Biochemist: The target is the bacterial cytotoxic translational repressor of a toxin-antitoxin stability system: MADNTLRLDLNSPVFQRDLFVLEKAEQTALLSTLKRLSTMSWPQVYADRGLKWEAIHSRQGPNGQRLYSFRASKVFRVLGYRDGPWLRILSLHADHDSAYH

The starting nanobody, numbered sequentially along its chain, is: QVQLVESGGGLVQPGGSLRLSCAASGFTDSFFTWGWFRQDPGKEREFVAALDDLFGTTAYADSVKGRFTISRDNAKNTLYLQMNNPKPEDTAVYYCARASGGFLKRLRKGADYWGQGTQVTVSS

Backbone model:
Amino acid sequence: MADNTLRLDLNSPVFQRDLFVLEKAEQTALLSTLKRLSTMSWPQVYADRGLKWEAIHSRQGPNGQRLYSFRASKVFRVLGYRDGPWLRILSLHADHDSAYH
Amino acid sequence: QVQLVESGGGLVQPGGSLRLSCAASGFTDSFFTWGWFRQDPGKEREFVAALDDLFGTTAYADSVKGRFTISRDNAKNTLYLQMNNPKPEDTAVYYCARASGGFLKRLRKGADYWGQGTQVTVSS
């Protein structure tokens, strides 16, 4: 039977370095969001109001893919793109200039 | 090869203004943050300001907030630091710095690339 669950690619060195500078509570929020994503289908991702899935039009991903961001906490968003069944994570971005004192 | 080249340093009077530039070349990353650090002799580099290039989010050290403004010109691949109302304690070598990814906190904890620095001296 077909499994429509998206696959997560966490291999980006930039994403990994971003993850490692987060405080423990922020890391927990990020990992909880990623865990939830790992059980979702793509239609569920697009419909989830908590993720605030949003297209980014100012730049393109590798090979011209449409970039998207989604919330992992109140203070940062995750940048990535869809590649077939994969959600490929690129980097974290702060929502506010003072959010990470 | 990648390169960050600062310019615009020099002598400035208190209450005046000075604009620093940082020209970037050879970089292929699409998502980065960049900014300015400064260093007195014998001390560690101190964060001054940063910009997330994708979203335009900025951060400033408390000591410069309201006086310095960070900006960029994407067409010229150049980052700026506008220094208004400089004080003698702003005297330092100013370094342009860059990190892959747009996460301002990571740049503040340490950059991937550095320029050679430009001296700013605020006269008394």
């Amino acid at each position: 039977m077909a499994d429509n669950t998206l696959r997560l690619d966490l291999n980006s060195p930039v994403f990994q370095r971003d993850l490692f500078v987060l405080e423990k509570a922020e890391q927990t929020a990020l990992l909880s969001t990623l865990k939830r994503l790992s059980t979702m289908s793509w239609p569920q991702v697009y419909a989830d109001r908590g993720l605030k899935w949003e297209a980014i039009h100012s730049r393109q991903g590798p090979n011209g893919q449409r970039l998207y961001s989604f919330r992992a906490s109140k203070v940062f968003r995750v940048l990535g793109y869809r590649d077939g069944p994969w959600l490929r994570i690129l980097s974290l971005h702060a929502d506010h200039d003072s959010a990470y004192h | 090869q990648v390169q960050l080249v600062e310019s615009g340093g020099g002598l400035v009077q208190p209450g005046g203004s000075l604009r620093l530039s940082c020209a970037a070349s050879g970089f292929t990353d699409s998502f980065f943050t960049w900014g300015w650090f400064r260093q007195d002799p014998g001390k560690e580099r101190e964060f001054v300001a940063a910009l997330d290039d994708l979203f335009g989010t900025t951060a400033y050290a408390d000591s410069v907030k309201g006086r310095f403004t960070i900006s960029r010109d994407n067409a010229k691949n150049t980052l700026y630091l506008q220094m208004n109302n400089p004080k003698p304690e702003d005297t330092a070598v100013y370094y342009c710095a860059r990190a892959s990814g747009g996460f301002l906190k990571r740049l503040r904890k340490g950059a991937d690339y550095w320029g050679q620095g430009t001296q700013v001296t605020v006269s008394s």

Structural biologist: All structures and binding outcomes here are computed predictions, not assay results.

Biochemist: The first round makes Asp53Lys and Thr58Asn in the binder's CDR2. Asp53 has a salt bridge and a backbone hydrogen bond to target Arg59, while Thr58 grazes target Asp97. Would this variant be a stronger or a weaker candidate?

Structural biologist: Far weaker, the prediction suggests, so the starting design remains our template, the best so far. No reliable bound arrangement emerges. Lysine probably repels Arg59, though the two substitutions aren't separated.

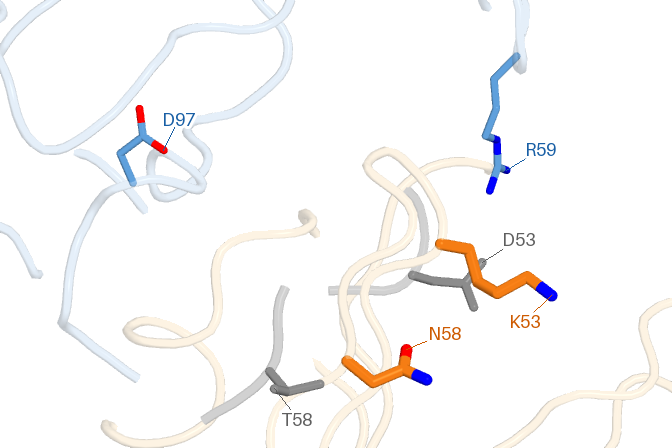
Binder Asp53Lys and Thr58Asn, with old side chains gray, new ones orange, and target Arg59 and Asp97 blue. Only one of the repeated predictions is pictured each time, with dashes for its possible hydrogen bonds; only those that persist from model to model count as bonds in the text.

Biochemist: Next come Asp52Thr and Leu54Ile, also in CDR2. Asp52 hydrogen-bonds to target His93, and Leu54 nestles against target Arg59, Leu79 and His93. How is the thermodynamic favourability of binding affected?

Structural biologist: It is predicted to fall sharply. Thr52 makes no lasting contact, Ile54 trades Leu79 for target Ile56, and binder Asp53 loses its backbone bond to Arg59. Either branched side chain might unsettle the loop.

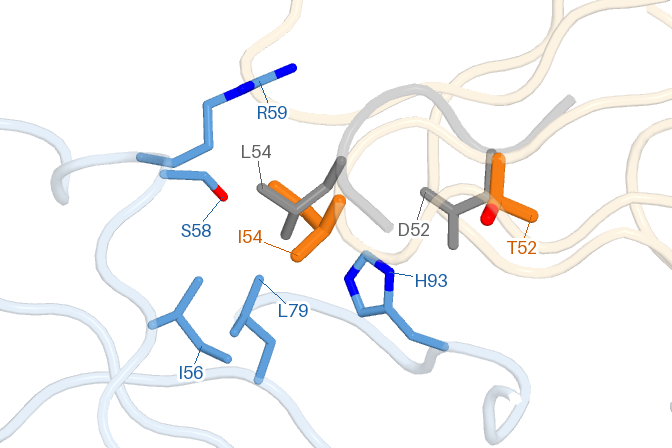
Binder Leu54Ile and Asp52Thr with target Ile56, Arg59, Leu79 and His93.

Biochemist: Leu54Lys replaces that same packed leucine, and Gly101Lys changes a CDR3 residue that skims target Val14 and Ser91. Would I regret ordering this pair?

Structural biologist: Probably; predicted binding is much worse. The binder can't be placed with confidence. Burying a charge at 54 may be costly, as may crowding at 101.

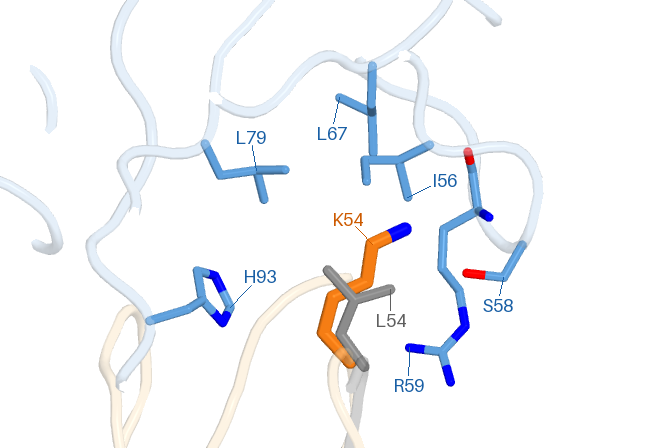
Binder Leu54Lys, laid onto the template's pose, with target Ile56, Arg59, Leu79 and His93.

Biochemist: Asp53Gly removes the acid paired with target Arg59, and Lys109Leu changes a CDR3 residue resting on target Val21. I claim variant and template bind about equally. True or false?

Structural biologist: False; the variant is expected to bind worse. Gly53 keeps the backbone bond and Leu109 still meets Val21. Binder Lys105 exchanges its salt bridge with target Glu26 for a hydrogen bond to Val21's backbone. The missing charge pair with Arg59 is a plausible cause.

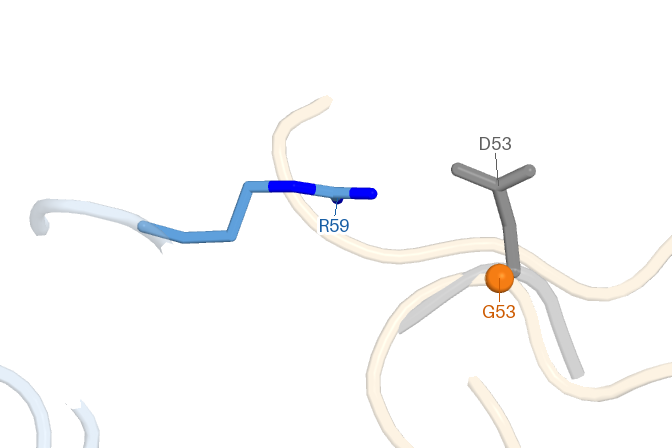
Binder Asp53Gly beside target Arg59.

Biochemist: Now Ser30Thr in CDR1 and Lys105Leu in CDR3. Ser30 makes a backbone hydrogen bond to target Arg59, and Lys105 pairs with target Glu26. Is this variant a weaker or stronger partner?

Structural biologist: Stronger, as modelled, and it becomes the template. Thr30 keeps the bond and also leans on Arg59, while Leu105 gives up the salt bridge to lie against target Val21. Added nonpolar contact may outweigh that charge pair, but neither substitution can take sole credit.

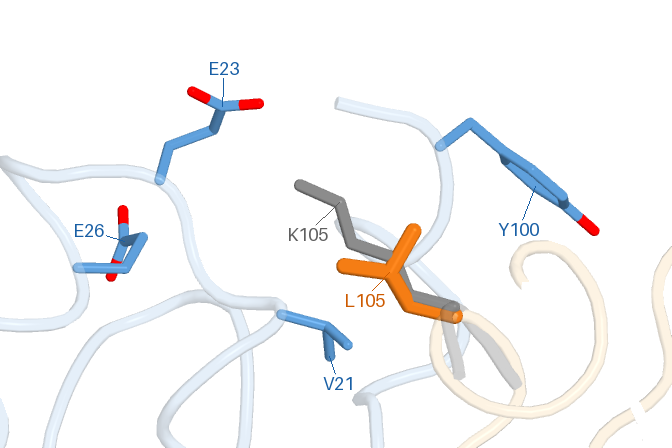
Binder Lys105Leu with target Val21, Glu23, Glu26 and Tyr100.

Biochemist: Leu54Met changes the leucine lying against target Arg59, Leu79 and His93. Can you tell me whether it damages the interface?

Structural biologist: Yes, predicted binding suffers. Methionine retains Arg59 and His93 but misses Leu79, and binder Thr30 stops packing against Arg59. Shape seems to matter here as well as hydrophobicity.

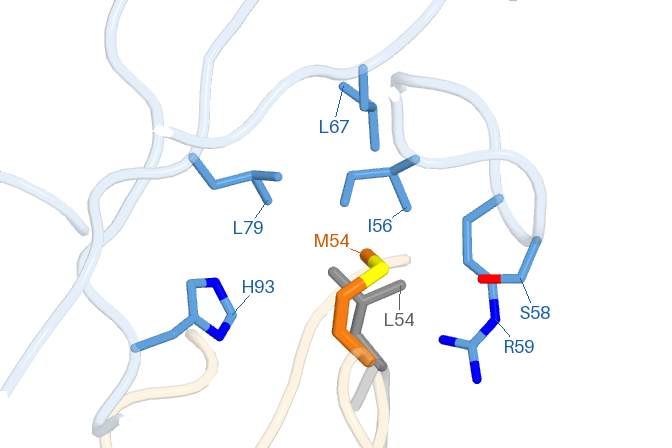
Binder Leu54Met with target Arg59, Leu79 and His93.

Biochemist: Consider Phe55Leu with Leu105Phe. Phe55, in CDR2, touches target Ile56, Arg77 and His93, and Leu105 sits on target Val21. A stronger or a weaker candidate?

Structural biologist: Much weaker, by prediction. Leu55 loses Arg77, and Phe105 leaves Val21 for target Tyr100. Binder Arg106 also comes off Val21. New contacts elsewhere, including binder Leu54 with Ile56, apparently don't compensate for uncovering that valine and shrinking residue 55.

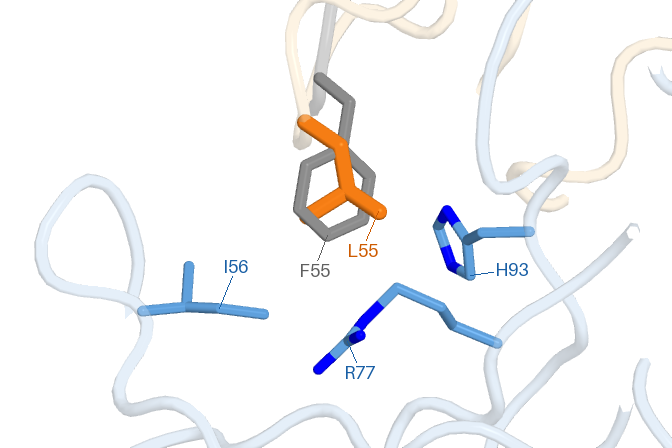
Binder Phe55Leu with target Ile56, Arg77 and His93.

Biochemist: Asp52Asn alters the hydrogen-bond partner of target His93, and Leu54Phe enlarges the residue against target Arg59, Leu79 and His93. What happens to the favourability of binding?

Structural biologist: The computed favourability drops steeply. Asn52 keeps its bond. Phe54 leaves His93, adds target Ile56 and Leu67, and makes a backbone bond to Arg59, while binder Thr30 loses its hold on that arginine. The ring may displace its neighbours, or the lost charge may matter.

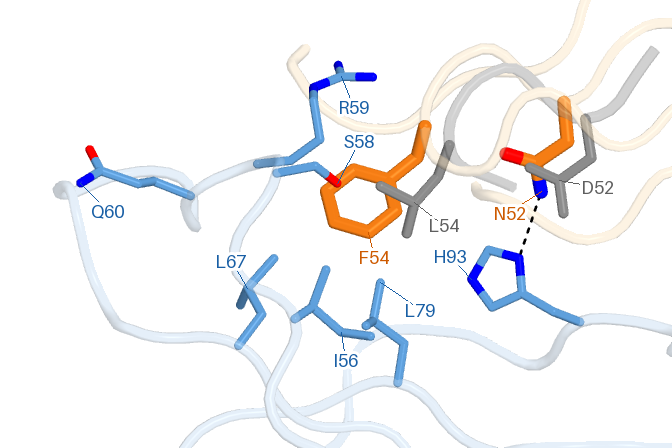
Binder Leu54Phe and Asp52Asn with target Ile56, Arg59, Leu67, Leu79 and His93.

Biochemist: Leu54Gln puts an amide where leucine meets target Arg59, Leu79 and His93. Is that an order I'd regret?

Structural biologist: Probably; modelled binding gets far worse. Gln54 hydrogen-bonds to target Ser58 and Arg59 but abandons Leu79 and His93, and binder Asp53 loses its backbone bond. New hydrogen bonds seem a poor exchange for nonpolar packing here.

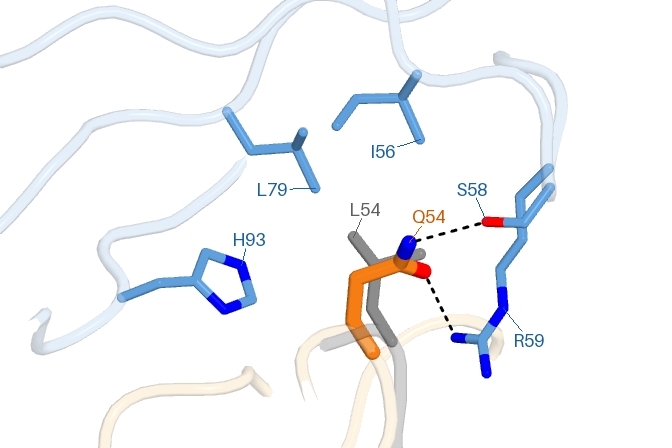
Binder Leu54Gln with target Ser58, Arg59, Leu79 and His93.

Biochemist: Take Asp52Asn alone, at the residue bonded to target His93. True or false: it binds about as well as the template?

Structural biologist: False; it is predicted to bind far worse. The His93 bond survives, but binder Asp53 loses its backbone bond to target Arg59, and binder Phe55 leaves target Arg77. I infer that the carboxylate does more than accept a hydrogen bond, perhaps organizing CDR2. This substitution alone could explain the earlier result with Leu54Phe.

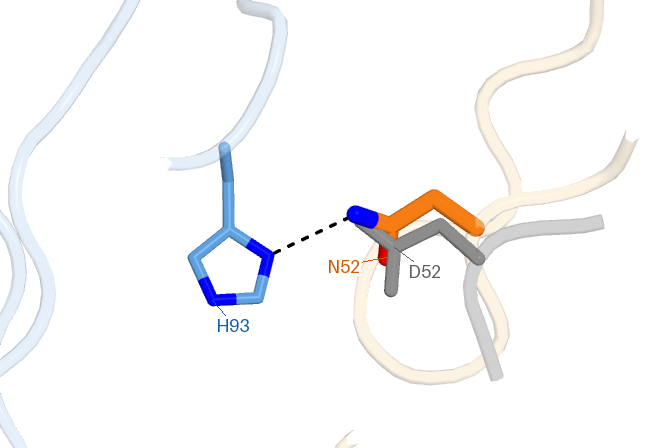
Binder Asp52Asn beside target His93.

Biochemist: Asp53Asn neutralizes the partner of target Arg59, and Thr58Ile changes a residue with no persistent contact in this template. A weaker or stronger partner?

Structural biologist: Weaker, it appears from the prediction. Asn53 only brushes Arg59, with neither salt bridge nor backbone bond, and Ile58 hardly reaches target Asp97. Losing the acid is the likelier cause.

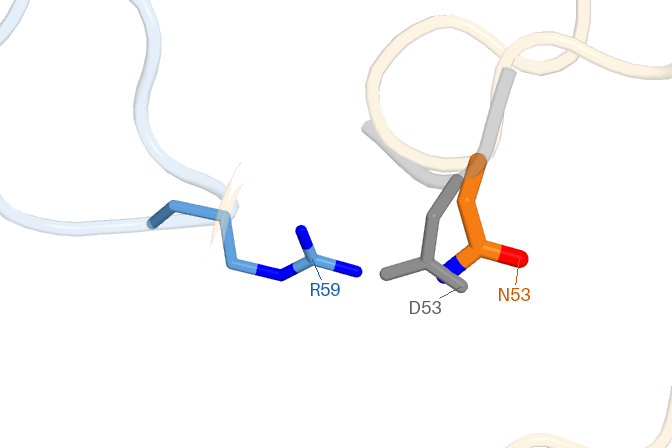
Binder Asp53Asn beside target Arg59.

Biochemist: This round combines Asp52Ser, at the bond to target His93, with Ser100Gly in CDR3, where serine lightly touches target Val14 and Arg17. Does that damage the interface?

Structural biologist: Yes, binding is expected to suffer badly. Ser52 scarcely meets His93, and Gly100 only grazes Val14. Binder Leu54 comes off His93, and binder Thr30 and Asp53 each lose a contact with target Arg59. This fits a need for aspartate at 52, though glycine could also loosen CDR3.

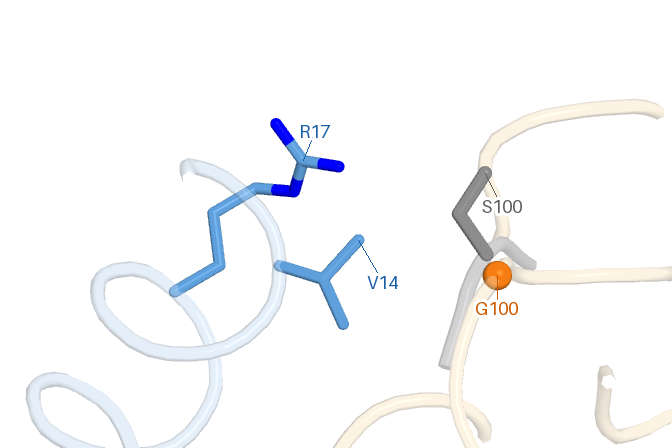
Binder Ser100Gly with target Val14 and Arg17.

Biochemist: Now Phe31Asp and Gly102Arg. Phe31, in CDR1, covers target Pro62, Leu67, Leu79 and Leu90, while Gly102, in CDR3, skims target Leu92 and His93. Would this be a stronger or a weaker candidate?

Structural biologist: Far weaker, as computed, with no trustworthy pose to inspect. An acid facing leucines is probably unfavourable, and arginine may not fit where glycine sits.

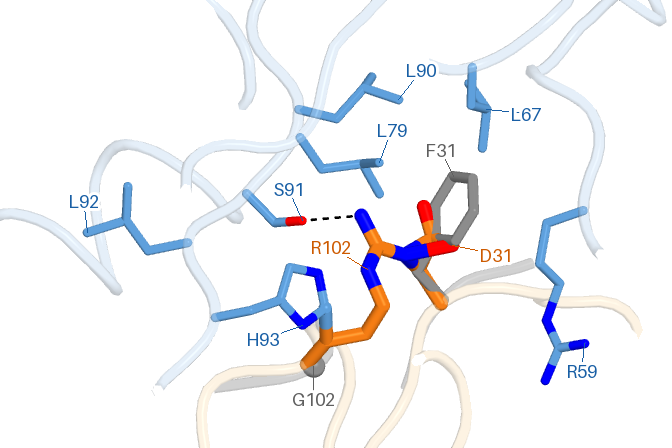
Binder Phe31Asp and Gly102Arg with target Leu67, Leu79, Leu90, Leu92 and His93.

Biochemist: Phe31Trp puts a larger ring on that same target patch of proline and leucines. How does the favourability of binding respond?

Structural biologist: It is predicted to be about unchanged, so the template stays. Trp31 keeps the leucines but loses Pro62, and binder Thr30 no longer packs against target Arg59. Extra aromatic bulk seems tolerated without being useful.

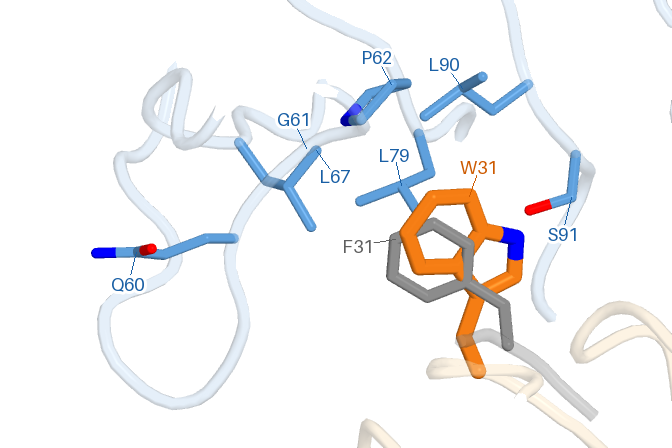
Binder Phe31Trp with target Pro62, Leu67, Leu79 and Leu90.

Biochemist: Phe31Ile replaces the ring on that patch with a smaller, branched side chain. Would I regret ordering it?

Structural biologist: No, it improves predicted binding and joins the template. Ile31 packs only against target Leu79, while binder Leu54 gains target Ile56. The contacts don't fully explain the gain; perhaps a compact residue lets CDR2 settle better.

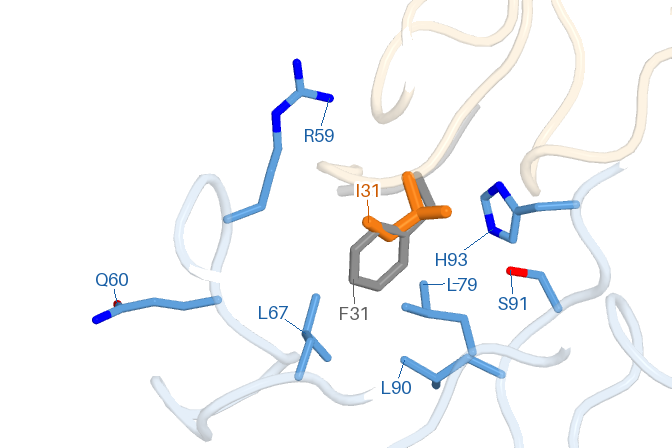
Binder Phe31Ile with target Arg59, Leu67, Leu79 and Leu90.

Biochemist: Ile31Met changes the isoleucine now resting on target Leu79. My claim is that binding stays about equal. True or false?

Structural biologist: False; modelled binding is far worse. Met31 finds no stable contact. Binder Phe32 moves onto target Arg59 and His93, while binder Thr30 and Asp53 lose their backbone bonds to Arg59. Flexible methionine may brace CDR1 less well than isoleucine or a ring.

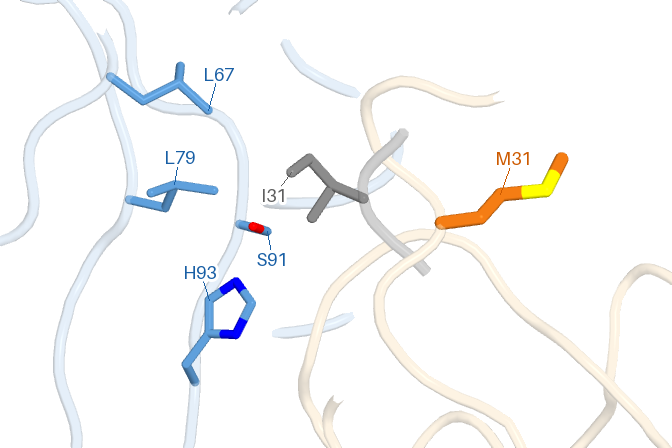
Binder Ile31Met with target Leu67, Leu79, Ser91 and His93.

Biochemist: Ser100Tyr enlarges the serine that just reaches target Val14 and Arg17. Is the variant a weaker or stronger partner?

Structural biologist: Weaker, according to the prediction. Tyr100 lies against Val14 and makes a backbone bond to Arg17, but the binder shifts. Its Ile31 leaves target Leu79, and its Thr30 and Asp53 lose their backbone bonds to target Arg59. The local gain seems to cost more elsewhere.

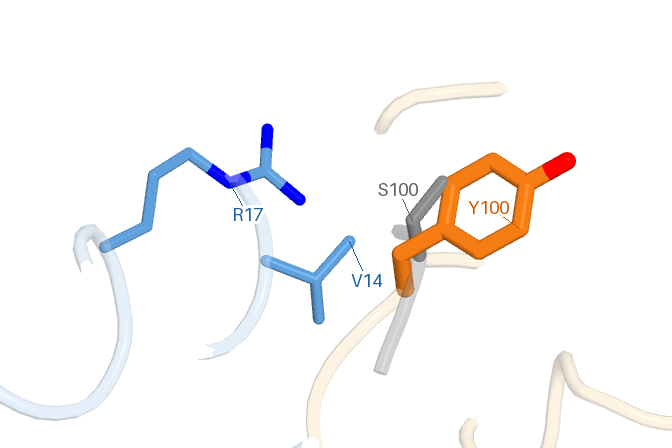
Binder Ser100Tyr with target Val14 and Arg17.

Biochemist: Here is Asp53Asn alone, at the residue with a salt bridge and backbone bond to target Arg59. Can you say whether it harms the interface?

Structural biologist: Yes, predicted binding suffers greatly. Both interactions vanish, leaving only a glancing contact, which points to the charge as an anchor. The drop is larger than when Thr58Ile accompanies it, but the templates differ, so I can't credit that isoleucine.

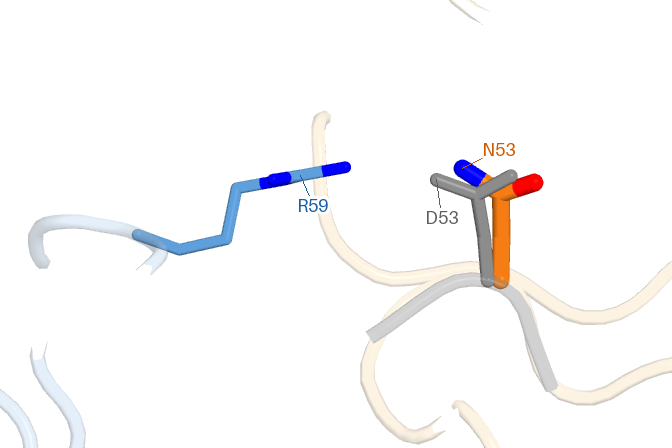
Binder Asp53Asn with target Arg59.

Biochemist: Phe32Gly removes a CDR1 ring that grazes target Arg59, and Leu105Ser replaces the leucine on target Val21. A stronger or a weaker candidate?

Structural biologist: Much weaker, by prediction. Gly32 has no consistent contact, and Ser105 hardly meets Val21. Lost nonpolar packing, a floppier CDR1 or both could be responsible.

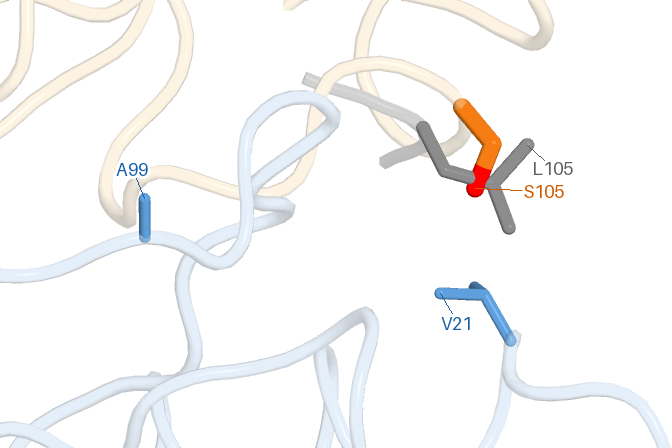
Binder Leu105Ser with target Val21 and Ala99.

Biochemist: Which design comes out best overall?

Structural biologist: The one carrying Ser30Thr, Phe31Ile and Lys105Leu. Its interface is confidently modelled, and it is predicted to bind far better than the start: QVQLVESGGGLVQPGGSLRLSCAASGFTDTIFTWGWFRQDPGKEREFVAALDDLFGTTAYADSVKGRFTISRDNAKNTLYLQMNNPKPEDTAVYYCARASGGFLLRLRKGADYWGQGTQVTVSS

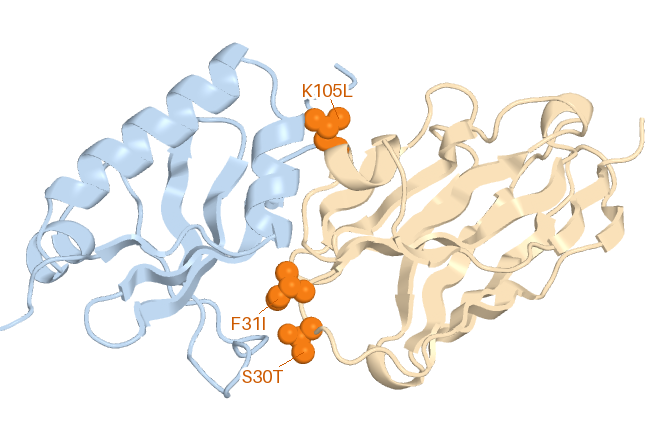
The final complex, with the target pale blue, the binder pale orange, and side chains that differ from the start as orange spheres.

Biochemist: So what does this target want from a binder?

Structural biologist: The predictions favour a CDR2 fitted around target Arg59 and His93. Binder Asp53 pairs with the arginine and Asp52 bonds to the histidine, and even asparagine is a poor stand-in for either. Leucine is preferred at binder position 54, against target Ile56, Arg59, Leu79 and His93, with binder Phe55 alongside.

In CDR1, they favour isoleucine at 31 against target Leu79, ahead of aromatic rings and well ahead of methionine. Binder Thr30 on target Arg59 and binder Leu105 on target Val21 are favoured as a pair. In CDR3, Phe103 packs broadly around target Val21 and Leu92, and Asp112 pairs with target Arg17, though neither binder position is varied.

The predictions argue against neutralizing those CDR2 acids, making position 54 polar, or placing tyrosine at 100. New contacts seem a poor bargain when they cost the backbone hydrogen bonds to target Arg59.